The site on this bacterial DsrE family protein posed a mixed chemical problem. Hydrophobic side chains from a helix and a neighbouring strand lay among charged and polar groups, so a binder had to cover the greasy surface without burying polar atoms that lacked partners.

Target sequence: MAKNVAVVIQEDPRITHRPVEALRIALGLVAGSHVTTVILLGEAVRLLTNDIDDIIDLDILEKYLPSIEQLDIPFIVPKVFDISALSGKFSVQCESEDAVAAVIKSMDCTLVF

Starting minibinder, 81 residues: GVEEMKEILMEIFRSMIGDAFAVRNFWIAVVSAADPDEERRKSFRDKLLSMDDEEVVKFAKENQKLMKKYIDMLVERLANQ

The two are predicted to dock like this:
């Protein structure tokens, strides 16, 4: 039975490999027919920008970003984030803290990285 | 709860087990996020990437107890951060 899953990424992808692997989890979940939303907080929003040269596992990220775009995986970012910094390739909604909390509360499963 | 999350992730894994692309990416990502040993993570990733689609589906079907071990490790690791 399909599950509704949130993948929350808040770790800095310049410091740890886990944000890139969290995106891979989201890719696998969507490919497996689960409803998946990726929520990017703090420095993790960097994953969707053009400023990615110093991301740990950048080669892996670059390999999977086209699939994430093609599958139209929905991203949520904080409302205060400067949306003009985003690459424009992805499905992104800017949401308040209260809206993010409501989305997380509605999920069958939430993974926080 | 921790135990509920483990059950949901295992249910998710079983639901994708016949889809090579889904299960390969889910397996690699779960092990890579869960296992603190860099050499084991890299070895596992290289192993799964070397398999063709038929091999990875067979591997997933035959190794569900191993996946449960890694899901348990992942959930415990995330709960402790």
């Amino acid at each position: 039975m399909a599950k509704n899953v949130a993948v929350v990424i808040q770790e800095d992808p310049r410091i740890t490999h886990r944000p890139v692997e969290a995106l891979r989890i989201a890719l696998g979940l969507v490919a497996g027919s689960h409803v998946t939303t990726v929520i990017l907080l703090g420095e993790a929003v960097r994953l969707l920008t053009n400023d990615i040269d110093d991301i740990i596992d950048l080669d892996i990220l670059e390999k999977y970003l086209p699939s994430i775009e093609q599958l139209d995986i929905p991203f949520i970012v904080p409302k205060v984030f400067d949306i003009s910094a985003l690459s424009g390739k992805f499905s992104v909604q800017c949401e308040s803290e209260d809206a993010v909390a409501a989305v997380i509360k509605s999920m069958d499963c939430t993974l926080v990285f | 709860g921790v135990e509920e999350m483990k059950e949901i992730l295992m249910e998710i894994f079983r639901s994708m087990i016949g889809d090579a692309f889904a299960v390969r990416n889910f397996w690699i990502a779960v092990v890579s996020a869960a296992d603190p040993d860099e050499e084991r993570r890299k070895s596992f990733r290289d192993k799964l990437l070397s398999m063709d689609d038929e091999e990875v589906v067979k591997f997933a079907k035959e190794n569900q107890k191993l996946m449960k071990k890694y899901i348990d490790m992942l959930v415990e690791r995330l709960a402790n951060q």

All structures and outcomes described here were predicted by computation, and none was checked by experiment. Each mutation was made in the parent, meaning the best binder design up to that point.

## Mutant 1: R45Y

R45, in binder helix 3, lay near the like charge of target R24. Of the parent and the R45Y mutant, the better predicted binder was the parent. The mutant could not be placed reliably on the target, so no contacts explained why removing an apparent repulsion hurt.

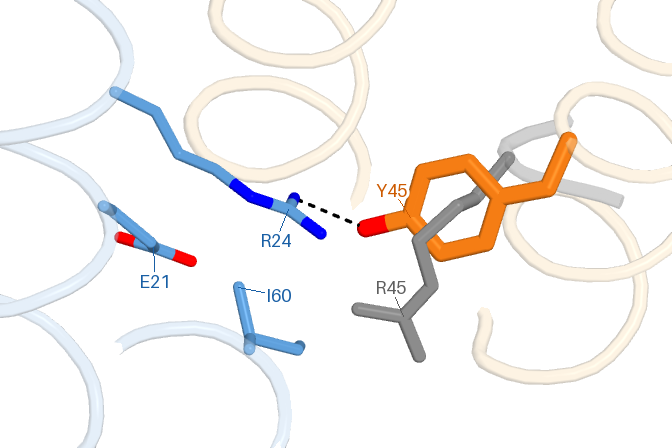
R45Y near target E21, R24 and I60, with the old side chain gray, the new one orange and target residues blue. These views use one predicted model apiece and draw its polar contacts as dashes; the discussion ignores those that don't recur across predictions.

## Mutant 2: N25F

N25, in binder helix 2, rested against target R24. Set against the parent, N25F was a weaker predicted binder. Its binding geometry was uncertain, leaving the cause unresolved.

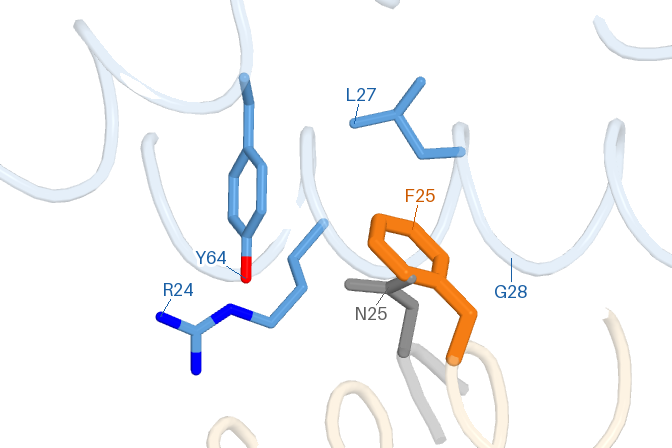
N25F with target R24, L27, G28 and Y64.

## Mutant 3: A22K

A22, in binder helix 2, contacted target A31. With A22K, predicted affinity fell below the parent's. No dependable arrangement of the complex emerged, but a long side chain may not have fitted where alanine met the target helix.

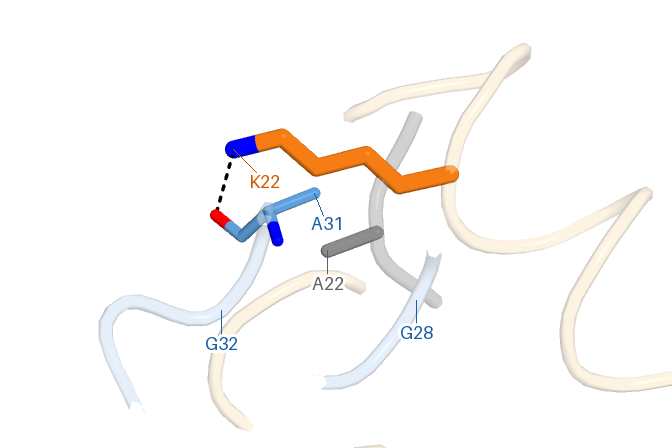
A22K with target G28, A31 and G32.

## Mutant 4: L78Q

L78, in binder helix 4, lay against target L111 and F113. Of the parent and L78Q, the mutant was by far the better predicted binder, and it became the parent.

Q78 hydrogen-bonded to the backbone of target T110 and V112 while touching L111 and V112. Binder Q81 lost its bond to that strand, and binder A33 gained a backbone hydrogen bond to target R18 and contact with F113. The glutamine amide, both donor and acceptor, probably satisfied exposed strand backbone groups that leucine could only cover.

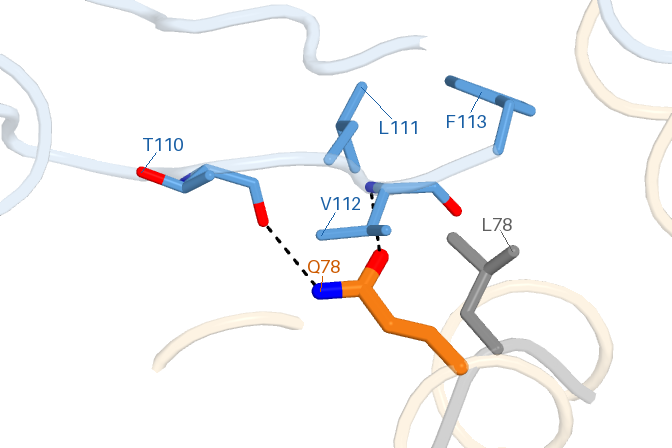
L78Q with target T110, L111, V112 and F113.

## Mutant 5: R41E

R41, in binder helix 3, touched and hydrogen-bonded to target H17. Compared with the parent, R41E was predicted to bind far more weakly. E41 kept both interactions, and binder R45 gained salt bridges to target E21 and D57. However, the backbone hydrogen bond of binder S32 moved from target H17 to R18, and binder M5 and A29 each lost packing. Charge reversal may have unsettled the wider interface, although the local contacts did not explain the loss.

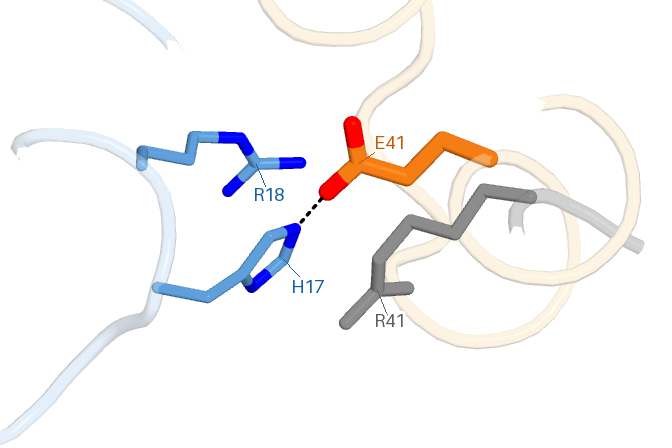
R41E with target H17 and R18.

## Mutant 6: D19N

D19, in a binder loop, only grazed target A31. D19N raised the predicted affinity and was carried forward. N19 hydrogen-bonded to the backbone of target A31, and the binder shifted, its M16 gaining target L29 and H34 while its M5 and L9 left target L111. Unlike charged aspartate, asparagine can donate a hydrogen bond to a backbone carbonyl, which likely accounted for the gain.

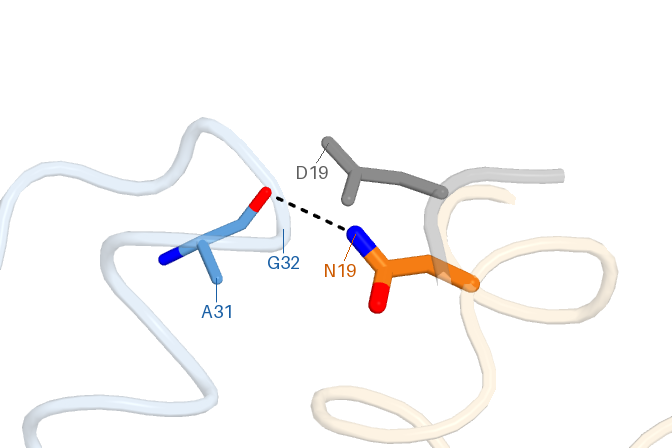
D19N with target A31 and G32.

## Mutant 7: I12S

I12, in binder helix 1, packed against target K3 and H34. Between I12S and the parent, the predictions strongly favoured the parent. The binder adopted a different position, with S12 merely brushing target G28, L29, G32 and H34. Serine was probably too small and polar to replace a hydrophobic anchor.

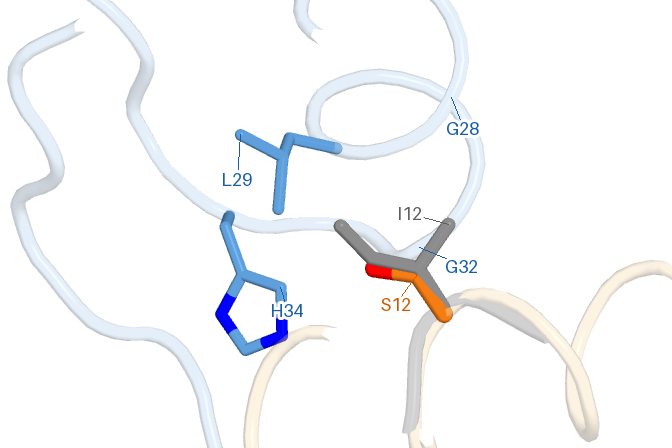
I12S with target G28, L29, G32 and H34, the old binder superimposed on the new pose.

## Mutant 8: F21W

F21, in binder helix 2, contacted target R24, L27, G28 and Y64. Set against the parent, F21W was a far weaker predicted binder. W21 kept target L27 and reached A31 but lost the other partners, and packing along binder helix 1 was rearranged. The larger indole apparently matched this surface less well than the phenyl ring.

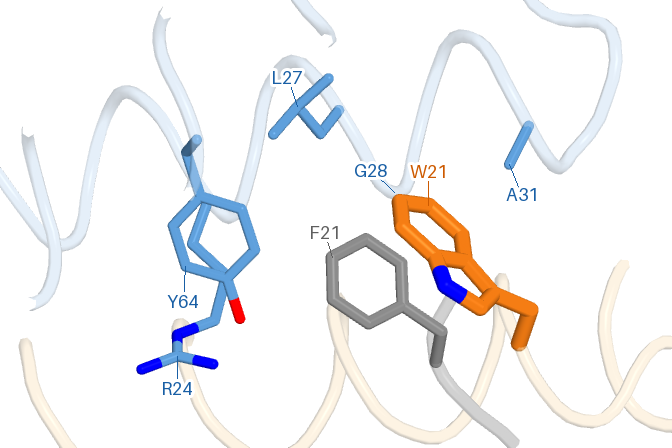
F21W with target R24, L27, G28, A31 and Y64.

## Mutant 9: F21M

F21M replaced the same ring, which lay on target R24, L27, G28 and Y64. Predicted affinity dropped far below the parent's. The binder shifted, and M21 touched only target A31. Together with F21W, this suggested that the position depended on phenylalanine's size and flat shape, beyond hydrophobicity alone.

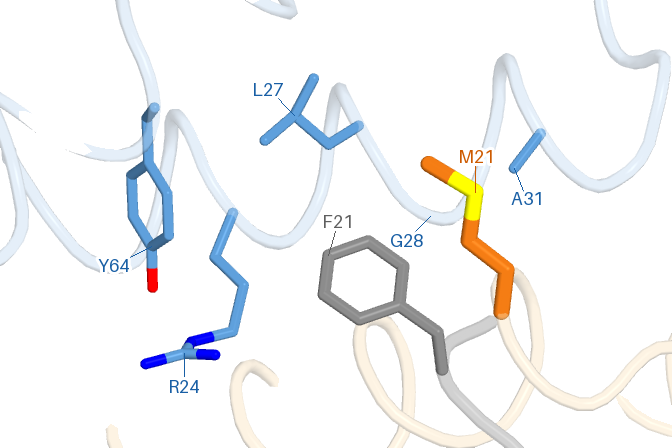
F21M with target R24, L27, G28, A31 and Y64.

## Mutant 10: A29W

A29, in binder helix 2, sat against target I25. Of the parent and A29W, the parent was much the better predicted binder. W29 kept target I25 and added L111 and F113, so lost contacts were not the explanation. Its bulk may have crowded a spot where the two helices approached closely.

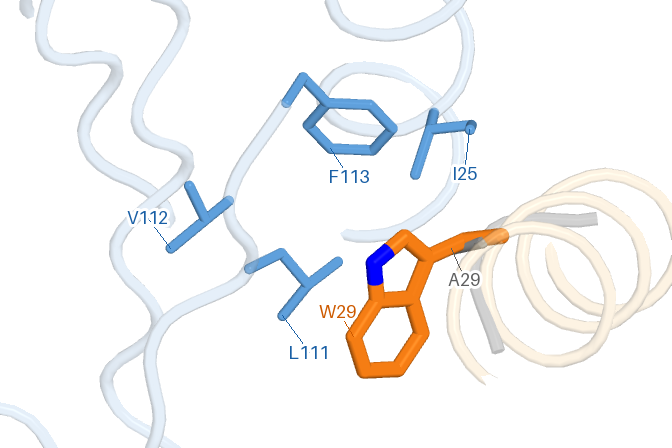
A29W with target I25, L111, V112 and F113.

## Mutant 11: A29G

A29G removed the binder methyl group that touched target I25. Relative to the parent, this mutant was a stronger predicted binder, and it became the parent. G29 only skimmed target E21, R24 and I25, but the binder shifted. Its L9, I12 and F21 gained target L111, L29 and A31, respectively, while its I8 and M16 lost some packing. Glycine usually costs helix stability, but here the space it freed may have let the binder settle better.

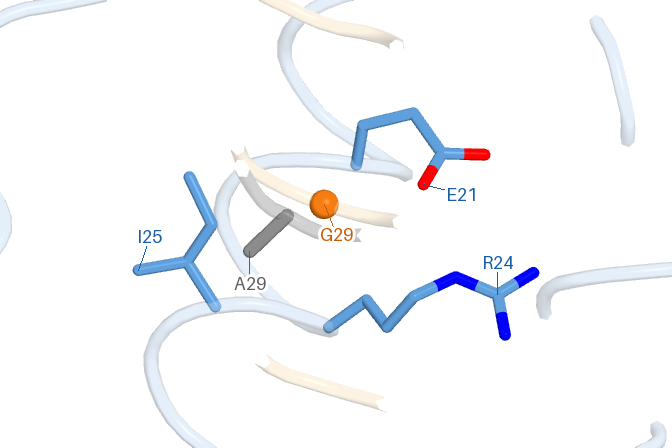
A29G with target E21, R24 and I25, the old binder superimposed on the new pose.

## Mutant 12: E11Q

E11, in binder helix 1, formed a salt bridge with target K3. E11Q left predicted affinity about unchanged, and the parent was kept. Q11 hydrogen-bonded to the same lysine, suggesting that a neutral polar partner sufficed.

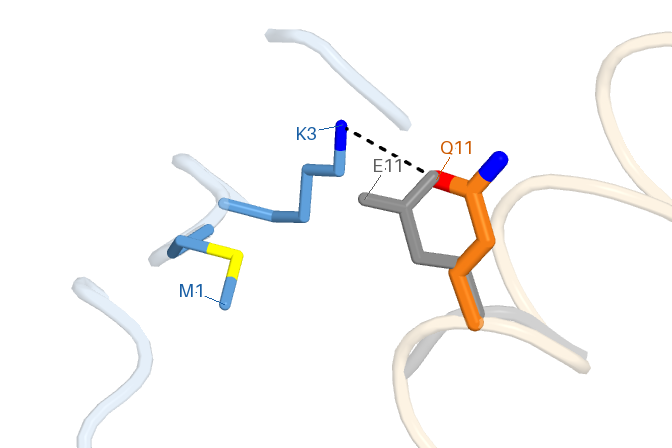
E11Q with target M1 and K3.

## Mutant 13: A22Y

Binder A22 still rested on target A31. Between the parent and A22Y, the parent was predicted to bind far better. Y22 lay against target G28, L29 and G32 instead. As with lysine, the likely difficulty was fitting a large side chain so near the target helix.

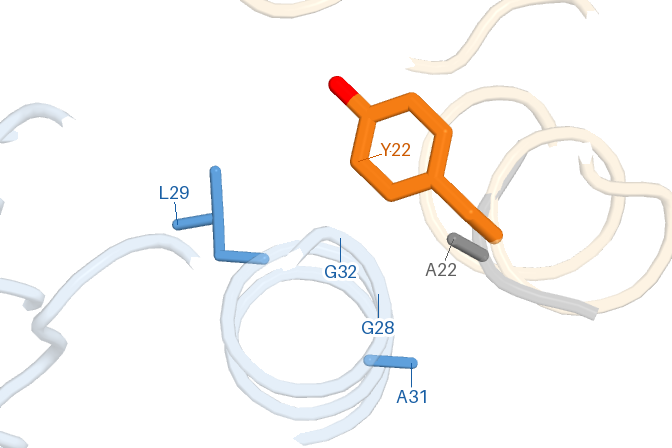
A22Y with target G28, L29, A31 and G32.

## Mutant 14: N25Y

Binder N25 now both touched and hydrogen-bonded to target R24. Set against the parent, N25Y was a roughly equivalent predicted binder and was not retained. Y25 contacted target R24, L27 and Y64 without the hydrogen bond, and binder F21 lost target L27, so gains and losses may have cancelled. N25F had been made in an earlier parent, so the difference could not be assigned to the tyrosine hydroxyl.

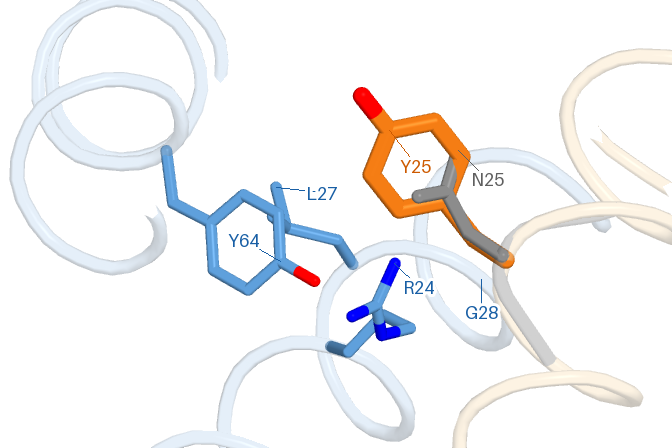
N25Y with target R24, L27, G28 and Y64.

## Mutant 15: M5Q

M5, in binder helix 1, lay against target C109 and L111. M5Q neither raised nor lowered predicted affinity appreciably, and the parent stood. Q5 kept target C109 and exchanged the L111 contact for a hydrogen bond to the T110 backbone, apparently an even trade.

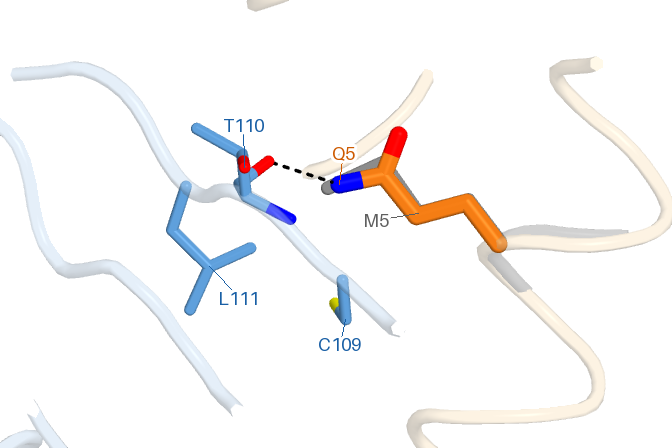
M5Q with target C109, T110 and L111.

## Mutant 16: S15E

S15, in binder helix 1, hydrogen-bonded to target H34. Of the parent and S15E, neither was the better predicted binder, and serine was kept. E15 touched target M1 and H34 and bonded to the M1 backbone, while binder M16 moved from target G32 to L29. One polar contact probably substituted for another.

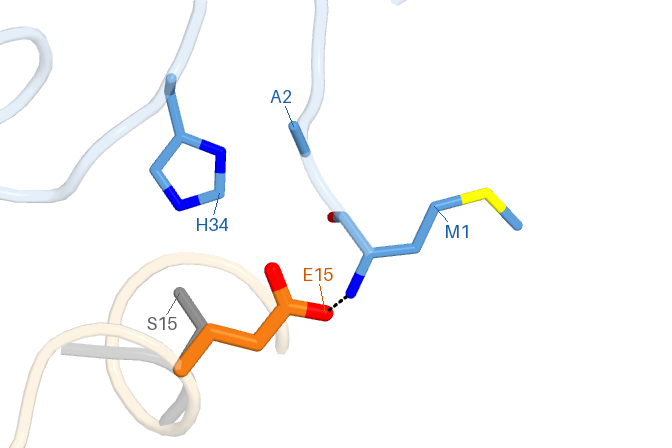
S15E with target M1, A2 and H34.

## The best design and the target's preferences

The best design carried L78Q, D19N and A29G. It had a confidently modelled interface and was predicted to bind far better than the start.

Final sequence: GVEEMKEILMEIFRSMIGNAFAVRNFWIGVVSAADPDEERRKSFRDKLLSMDDEEVVKFAKENQKLMKKYIDMLVERQANQ

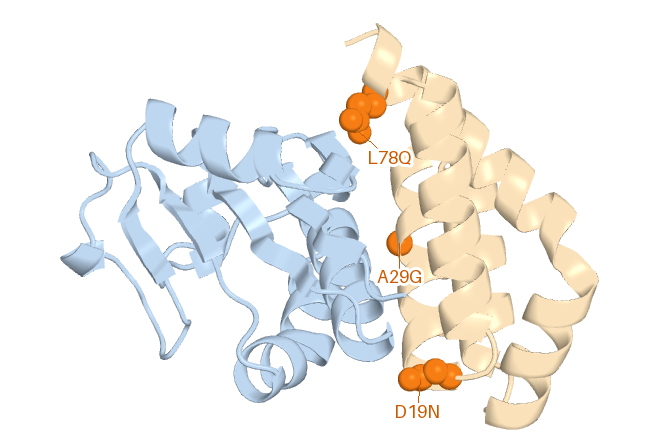
The final complex, with the target pale blue, the binder pale orange and side chains that differ from the start as orange spheres.

The predictions favoured hydrophobic packing flanked by amides that bonded to target backbone: binder Q78 at the T110–V112 strand, and binder N19 at target A31. Between them, the binder was best served by a substantial hydrophobic side chain at position 12, phenylalanine at 21, and small residues facing the target helix, with alanine at 22 and glycine at 29. Binder positions 5, 11 and 15 tolerated polar replacements that made hydrogen bonds, and 25 accepted asparagine or tyrosine.

The predictions argued against bulk at binder positions 22 and 29, serine at 12, tryptophan or methionine at 21, and charge reversal at 41. Tyrosine at 45 and phenylalanine at 25 were also disfavoured, although each was tried only in the starting design.